# Reading a nanobody interface, one trial at a time

The target is a glyoxalase/bleomycin resistance protein/dioxygenase family protein from the Terrabacteria group; the sequence shown may be only one of its domains. The binder is a nanobody, numbered sequentially along its chain.

Target sequence: MTDSPAPGLHLQPMVHVQQMEPAVAFYEALGATVLHGSRDGDFVMLRIGDSQLGLLAHPPNPEQNEGTVELNFDTADDLAAVQTRLAAAGVTIVAPANDTGFGQQLQVATPDGLLVKINRLEPDRYR

Starting design: QVKLEESGGGLVQAGGSLRLSCAASGRTSSLNRMGWFRQTPGKERELVAAINLGTDSTHYADSVKGRFTISRDNAKSTVYLQMNSLKPEDTAVYYCAARTSPYSRPYWGPGTQVTVSS

A model of the two together, with the target as the first chain:
Amino acid sequence: MTDSPAPGLHLQPMVHVQQMEPAVAFYEALGATVLHGSRDGDFVMLRIGDSQLGLLAHPPNPEQNEGTVELNFDTADDLAAVQTRLAAAGVTIVAPANDTGFGQQLQVATPDGLLVKINRLEPDRYR
Amino acid sequence: QVKLEESGGGLVQAGGSLRLSCAASGRTSSLNRMGWFRQTPGKERELVAAINLGTDSTHYADSVKGRFTISRDNAKSTVYLQMNSLKPEDTAVYYCAARTSPYSRPYWGPGTQVTVSS
Repeated sequence: MTDSPAPGLHLQPMVHVQQMEPAVAFYEALGATVLHGSRDGDFVMLRIGDSQLGLLAHPPNPEQNEGTVELNFDTADDLAAVQTRLAAAGVTIVAPANDTGFGQQLQVATPDGLLVKINRLEPDRYR
Repeated sequence: QVKLEESGGGLVQAGGSLRLSCAASGRTSSLNRMGWFRQTPGKERELVAAINLGTDSTHYADSVKGRFTISRDNAKSTVYLQMNSLKPEDTAVYYCAARTSPYSRPYWGPGTQVTVSS
């Protein structure tokens, strides 16, 4: 049981694409709408139904074990606190939380070695 | 697709001032945030200042608040770091960074040396 009034992590998959415009058009044909980001930029967040899907117009980095589809979570929670809780639960920490004003991400791994990223919500992402 | 180039570094006496510039070129229209980091040998790169390009909100490390000011040129994707009241502990390589979202990999410049003599 947490002391926080809000739920912790919200699933937000990211997909690496070669070209943003054709990728956005594909997901729009599936019924997605653009929440924010630019069709000629490196990032777009889409909504499909009640879910979000992010697009990243750069290749995955294999040196960091990034796949083409990456499981990400958003949270408003303090990432250092999330890291402490997950480590106590036996979760493998791949990269510790960096909770500055520029880079706010915690990386963990599943028991099968799949990389999972947990991102601190940016205040302006919902505008 | 974005290239960053810093300028303005150099040698300065303690108590002096320098102004760093970072020009972004390429596909800059979607940039969300730019900022400055610094690194001394053997230490991790640390954030110095950042600016949100949509809102102009700024963020500063505690060690530089009141002395450094980040700003931007509204007509160009150029950010500046005005560094006043410089101290020897400000000596570092200063890197410009930019990103299109909190989820994307940042773009980094090659860095510019700032050396503050006592």

How does the starting design sit on the target? The model offers no placement it can be trusted on, so no contact can be assigned to any binder residue yet. Its three binding loops, CDR1, CDR2 and CDR3, are where most substitutions below fall.

Nothing here is measured: the structures are computed, and each change in binding reflects how favorably a structure prediction model rates that variant's interface. Each trial starts from the best design so far, which changes only when a variant is predicted to beat it.

## 1. p.Tyr103Glu

Q: Tyr103 sits in CDR3 of the binder, with no reliable contacts to describe. Estimate whether p.Tyr103Glu improves, impairs, or maintains binding.

A: Likely impairs; the variant is predicted to bind worse, and the starting design stays the best so far. The substitution trades a large aromatic ring for a negative charge, but Glu103 has no dependable placement either, so contacts cannot explain the loss.

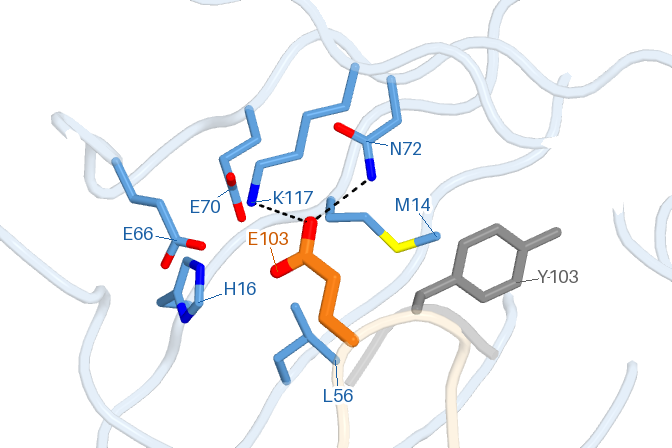
Close-up of p.Tyr103Glu, with the old side chain in gray, the new one in orange and target residues, including Met14, Leu56 and Glu70, in blue. Dashes in these pictures mark polar contacts in a single prediction; only those that persist from model to model count as bonds in the text.

## 2. p.Arg105Leu

Q: Arg105, also in CDR3, is a long, positively charged residue whose partners are still unknown. Compare the p.Arg105Leu variant with the best design so far: which is predicted to bind the target more tightly?

A: Neither; they look equivalent in the prediction, and the starting design is kept. Leu105 removes the charge, yet its pose is just as uncertain, so the contacts cannot say why this makes no difference.

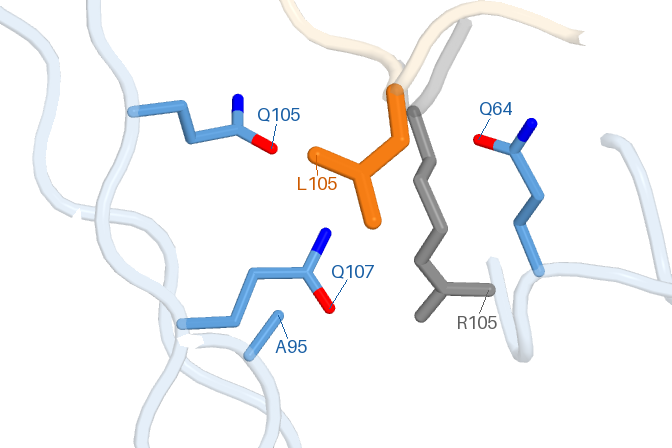
Close-up of p.Arg105Leu, the old binder laid onto the new pose, with target residues Gln64, Ala95, Gln105 and Gln107.

## 3. p.Ser101Arg

Q: Ser101 is a small polar residue in CDR3, again without a trustworthy position. How is predicted binding affected by p.Ser101Arg?

A: Negatively. The variant is expected to bind worse, and the best design so far is unchanged. Arginine is much bulkier than serine and adds a positive charge, but with no settled pose the cause stays open.

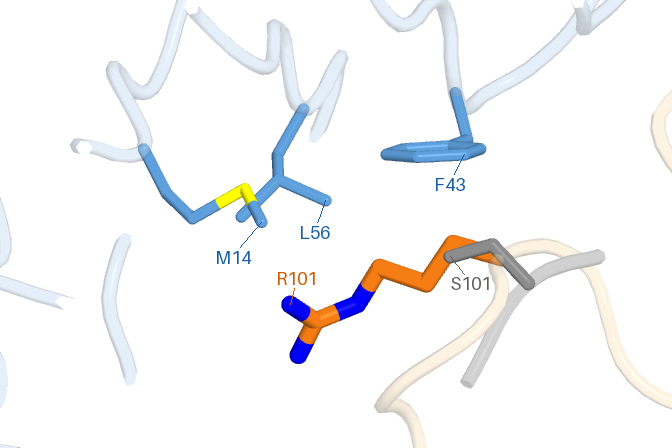
Close-up of p.Ser101Arg, with target residues Met14, Phe43 and Leu56.

## 4. p.Gly35Trp, p.Arg105Leu and p.Tyr107Lys

Q: Gly35 lies in CDR1, Arg105 and Tyr107 in CDR3; none has a contact that can be relied on. Estimate whether the three substitutions together improve, impair, or maintain binding.

A: Likely impair, by a plain margin in the prediction, so none is carried forward. Since p.Arg105Leu alone looked neutral, suspicion falls on Trp35, Lys107 or the combination. The trial cannot separate them, and no dependable contacts appear.

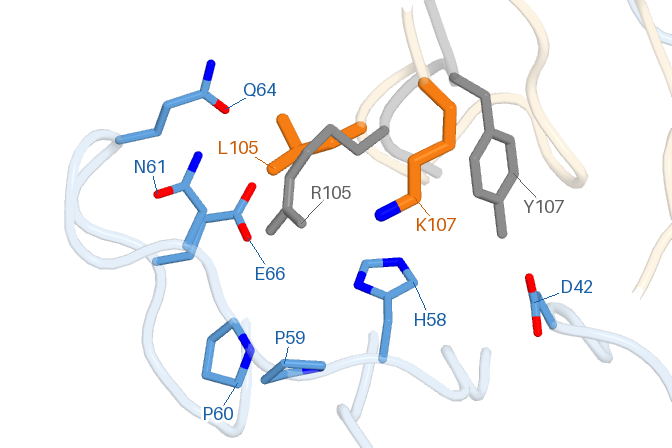
Close-up of p.Arg105Leu and p.Tyr107Lys, with target residues including Asp42, His58 and Pro59.

## 5. p.Thr100Val and p.Tyr107Thr

Q: Both residues are in CDR3, and their contacts remain unresolved. Compare the p.Thr100Val, p.Tyr107Thr variant with the best design so far: which is predicted to bind more tightly?

A: Neither; the two are predicted to be about equal, and the starting design stays in place. Valine gives up threonine's hydroxyl and threonine gives up tyrosine's ring, but the pose is too uncertain to show whether either mattered.

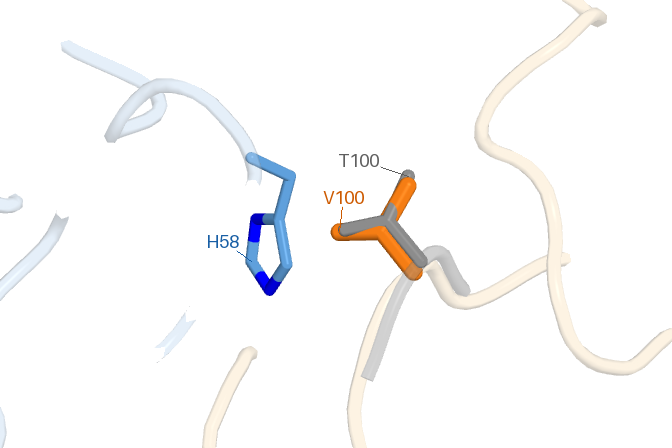
Close-up of p.Thr100Val, the old binder laid onto the new pose, with target residue His58.

## 6. p.Arg99Lys, p.Tyr103Glu and p.Arg105Asn

Q: All three positions are in CDR3, and what the original residues touch is unknown. How is predicted binding affected by changing them together?

A: It isn't, really: the variant is rated about the same, and nothing is carried forward. Glu103 was predicted to hurt alone but does not here. Without a reliable pose, the contacts do not explain the difference.

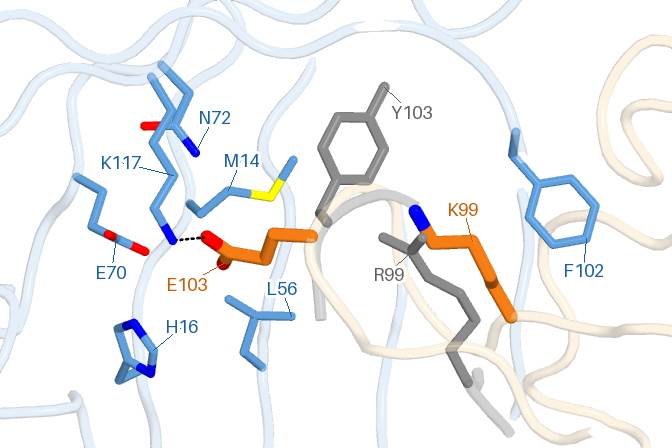
Close-up of p.Tyr103Glu and p.Arg99Lys, with target residues including Met14, Glu70 and Phe102.

## 7. p.Ser29Ile and p.Arg33Ile

Q: Ser29 and Arg33 are CDR1 residues, one small and polar, the other charged, with no contacts yet assigned. Estimate whether replacing both with isoleucine improves, impairs, or maintains binding.

A: Likely improves. The variant is predicted to bind better, and both isoleucines join the best design so far. Ile33 now rests against the target's Gly101 and Phe102, while Ile29 makes no lasting contact. A greasy side chain probably suits Phe102 better than a charged one, though the pair was tested only together.

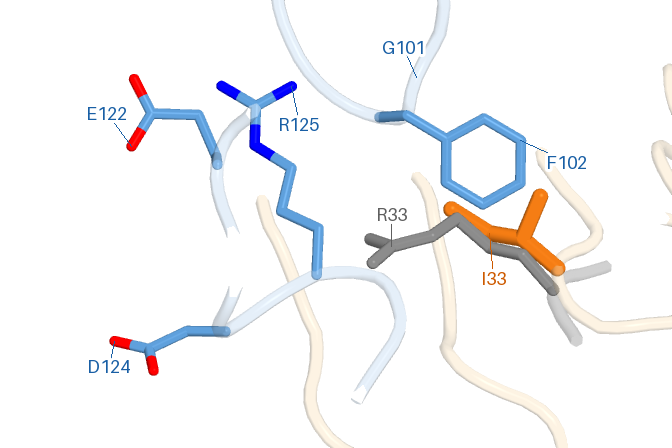
Close-up of p.Arg33Ile, with target residues Gly101, Phe102, Glu122, Asp124 and Arg125.

## 8. p.Gly54Arg

Q: Gly54 is in CDR2 and, in the pose now available, has no lasting contact with the target. Compare the p.Gly54Arg variant with the best design so far: which is predicted to bind more tightly?

A: The p.Gly54Arg variant, by a large predicted margin, so Arg54 is carried forward. Its side chain hydrogen-bonds to the backbone of the target's Arg127 and lies against that residue. Elsewhere, binder Thr100 gains a hydrogen bond to Asp42 and the backbone of Arg105 gains one to His58, while Arg27 loses its salt bridge with Asp42. The likely reason is reach: glycine has no side chain to offer.

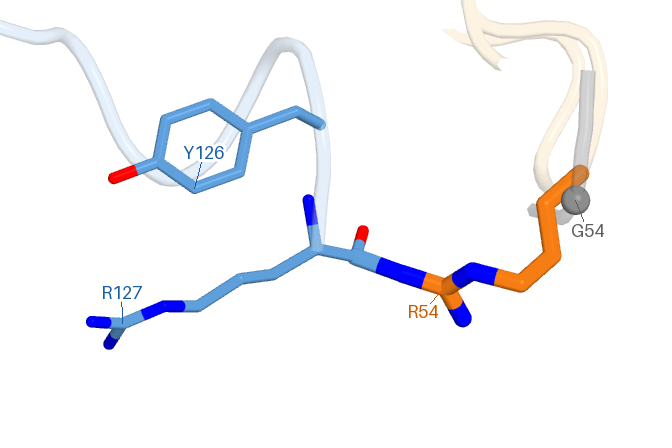
Close-up of p.Gly54Arg, with target residues Tyr126 and Arg127.

## 9. p.Ser101Ile, p.Pro102Val and p.Tyr103Val

Q: These neighbors in CDR3 now have clear partners. Ser101 lies against the target's Phe43; Pro102 against Phe102, Leu121 and Tyr126. Tyr103 hydrogen-bonds to Gln12 and nestles among Gln12, Met14, Phe43, Met45 and Leu121. How is predicted binding affected by the triple substitution?

A: Negatively, and by a large margin; the best design so far stands. The model no longer finds a dependable pose. Valine lacks tyrosine's ring and hydroxyl, which may contribute, but the blame cannot be divided among the three.

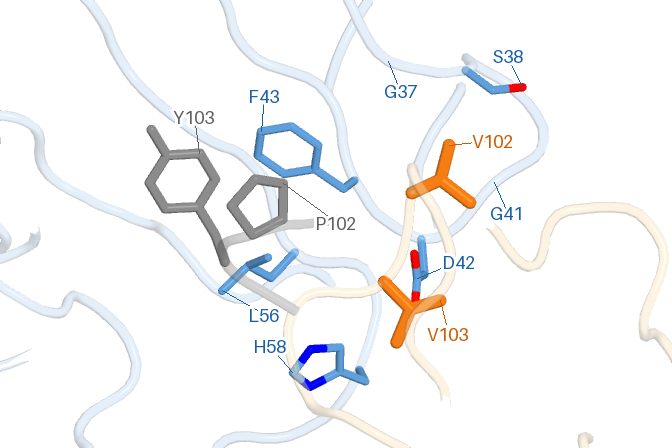
Close-up of p.Tyr103Val and p.Pro102Val, the variant laid onto the earlier design's pose, with target residues including Asp42, Phe43 and Leu56.

## 10. p.Pro102Asp, p.Tyr103His and p.Tyr107Pro

Q: Pro102 and Tyr103 hold the contacts just described, and Tyr107, further along CDR3, only grazes the target's Asp42. Estimate whether the three substitutions improve, impair, or maintain binding.

A: Likely impair, severely; none is kept. The predicted pose becomes unreliable again. Placing a charged aspartate where proline met greasy and aromatic residues is a plausible cause, but the other two changes could share it.

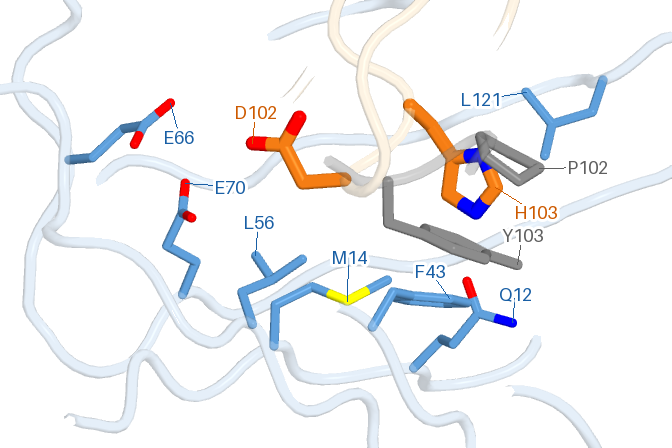
Close-up of p.Tyr103His and p.Pro102Asp, with target residues including Gln12, Met14, Phe43 and Leu121.

## 11. p.Ser30Gly, p.Thr100Ser and p.Pro106Ile

Q: Ser30 in CDR1 and Pro106 in CDR3 have no lasting contacts, while Thr100 in CDR3 hydrogen-bonds to the target's Asp42 and lies against it. Compare this variant with the best design so far: which is predicted to bind more tightly?

A: The variant, by a plain predicted margin, so all three substitutions are carried forward. Ser100 keeps the hydrogen bond to Asp42, Ile106 settles against Phe102, and Gly30 just brushes Ser38. Binder Arg27 now meets Gly41, Ile29 meets Asp40 and Ile33 meets Tyr126. In exchange, Asn32 loses its contacts with Phe102 and the backbone of Tyr126, and Ile33 leaves Gly101. Ile106's greasy contact may help, but the trial does not isolate it.

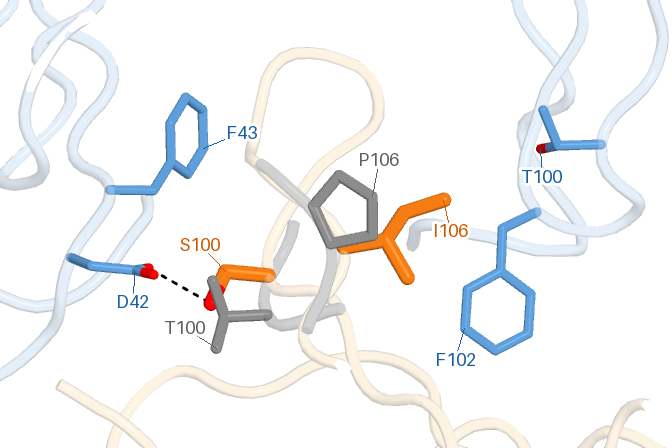
Close-up of p.Thr100Ser and p.Pro106Ile, with target residues Asp42, Phe43, Thr100 and Phe102.

## 12. p.Asn52Asp

Q: Asn52 in CDR2 uses its side chain to hydrogen-bond to the backbone of the target's Arg125. How is predicted binding affected by p.Asn52Asp?

A: Negatively, by a plain margin, so Asn52 stays. Asp52 loses that hydrogen bond and makes only fleeting contact with Arg125. Ile33 also leaves Tyr126 and Phe37 leaves Gly101, despite small new contacts from Ala50, Pro102 and Tyr103. The lost hydrogen bond probably matters more than the opposite charge brought near Arg125.

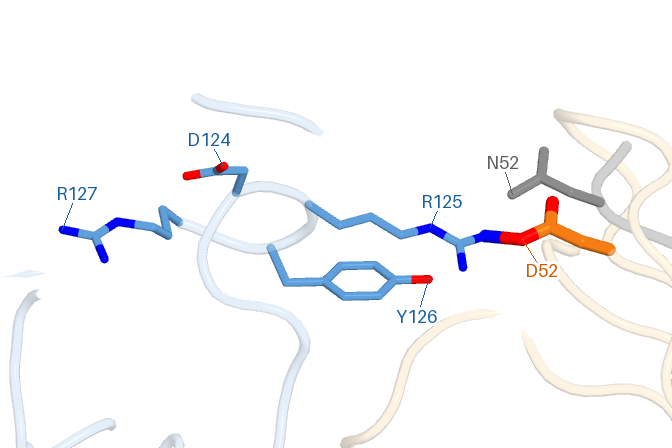
Close-up of p.Asn52Asp, with target residues Asp124, Arg125, Tyr126 and Arg127.

## 13. p.Ile33His, p.Arg54Ile and p.Ser104Tyr

Q: Ile33 in CDR1 lies against the target's Phe102 and Tyr126. Arg54 in CDR2 now only skims Arg127, and Ser104 in CDR3 lightly meets Asp42, Phe43, Leu56 and His58. Estimate whether changing all three improves, impairs, or maintains binding.

A: Likely impairs, by a large margin, and the best design so far is unchanged. No dependable pose survives. Tyrosine is far larger than serine and may not fit at 104, but the other substitutions could be equally responsible.

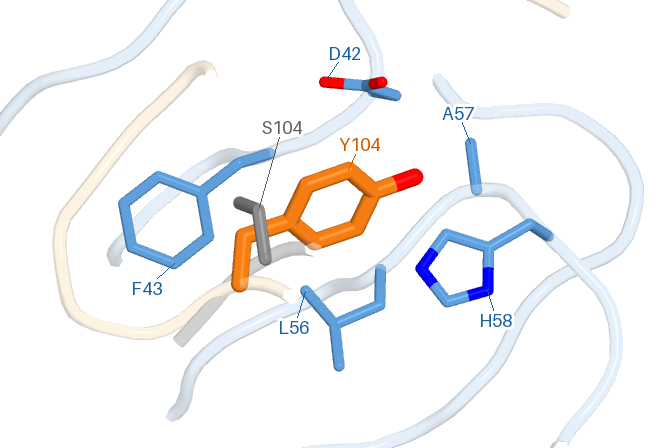
Close-up of p.Ser104Tyr, with target residues Asp42, Phe43, Leu56, Ala57 and His58.

## 14. p.Tyr107Leu

Q: In the best design so far, Tyr107 in CDR3 hydrogen-bonds to the target's Asp42. Compare the p.Tyr107Leu variant with that design: which is predicted to bind more tightly?

A: The reference does, by a plain predicted margin, so Tyr107 remains. Leu107 has no lasting contact. Binder Asn32 and His59 pick up hydrogen bonds, to the backbone of Tyr126 and to Arg125, but Arg27, Ile33 and Phe37 each lose a contact. Leucine's side chain cannot hydrogen-bond, which probably explains the lost link to Asp42.

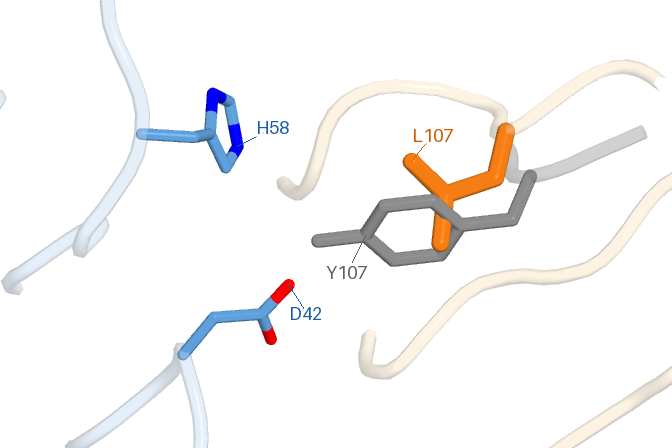
Close-up of p.Tyr107Leu, with target residues Asp42 and His58.

## 15. p.Ser100Gln, p.Ser101Arg and p.Arg105Phe

Q: In CDR3, Ser100 hydrogen-bonds to the target's Asp42 and Ser101 lies against Phe43. Arg105 rests on His58, with hydrogen bonds from its backbone to His58 and from its side chain to the backbone of Pro59. How is predicted binding affected by the triple substitution?

A: Negatively, by a large margin; none is accepted. The pose is no longer dependable. Phenylalanine cannot supply the side-chain hydrogen bond that arginine made, a likely contributor, though the larger residues at 100 and 101 may matter as much.

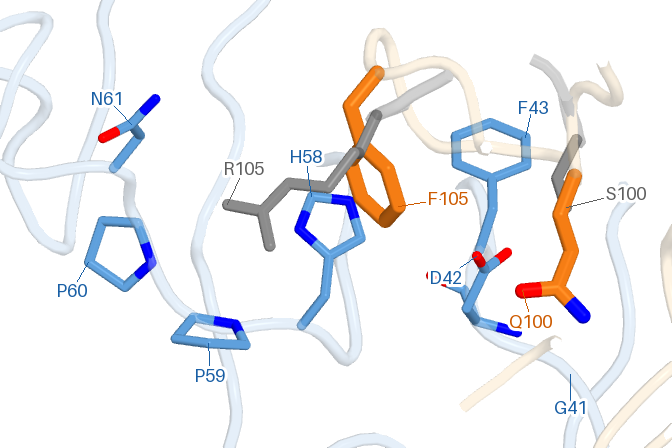
Close-up of p.Arg105Phe and p.Ser100Gln, the variant laid onto the earlier design's pose, with target residues including Asp42, Phe43, His58 and Pro59.

## The best design overall

The best design is the one from trial 11, carrying Ile29, Gly30, Ile33, Arg54, Ser100 and Ile106. It is predicted to bind far better than the starting design, with a confidently modelled interface.

Final design: QVKLEESGGGLVQAGGSLRLSCAASGRTIGLNIMGWFRQTPGKERELVAAINLRTDSTHYADSVKGRFTISRDNAKSTVYLQMNSLKPEDTAVYYCAARSSPYSRIYWGPGTQVTVSS

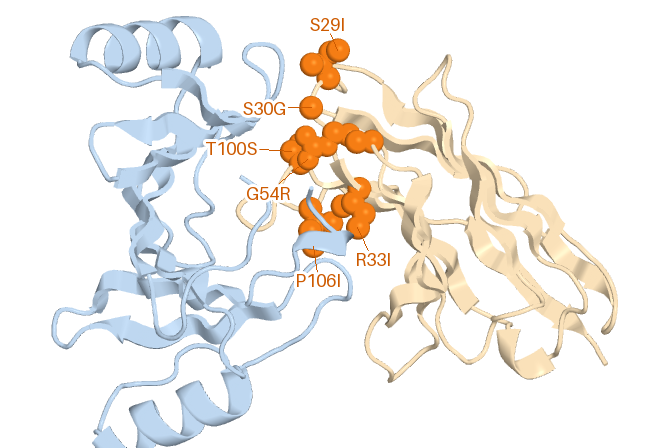
The whole final complex, target in pale blue and binder in pale orange, with the side chains that differ from the start as orange spheres.

## What this target wants from a binder

The predictions favor a CDR3 that fills the target's greasy surface while reaching its polar edge. Tyr103 is central, lying among Gln12, Met14, Phe43, Met45, Asp74 and Asn119 and hydrogen-bonding to Asp74. No replacement there was predicted to help, though valine and histidine were tried only in groups. Beside it, a small serine at 101 suits Phe43; arginine alone was predicted to hurt. Pro102 meets Tyr126, and valine or aspartate there appeared only in losing groups.

Asp42 favors hydrogen-bonding partners: a small hydroxyl residue at 100 and tyrosine at 107. Leucine at 107 was predicted to weaken the settled design, although threonine looked neutral in an early pair. Arg105 serves His58 and Pro59, but its early replacements seemed harmless, so its importance is less certain.

Phe102 appears to welcome greasy side chains, with Ile33 and Ile106 against it, and Arg99 hydrogen-bonds to its backbone. In CDR2, asparagine is favored over aspartate at 52. Arg54 brought the clearest single predicted gain, even though it only skims Arg127 in the final pose.

What to avoid, then, is losing the aromatic ring at 103, adding bulk at 101, or giving up the hydrogen bonds at 52 and 107. Changing several settled CDR3 contacts at once was predicted to be costly, but those trials do not reveal which change did the damage.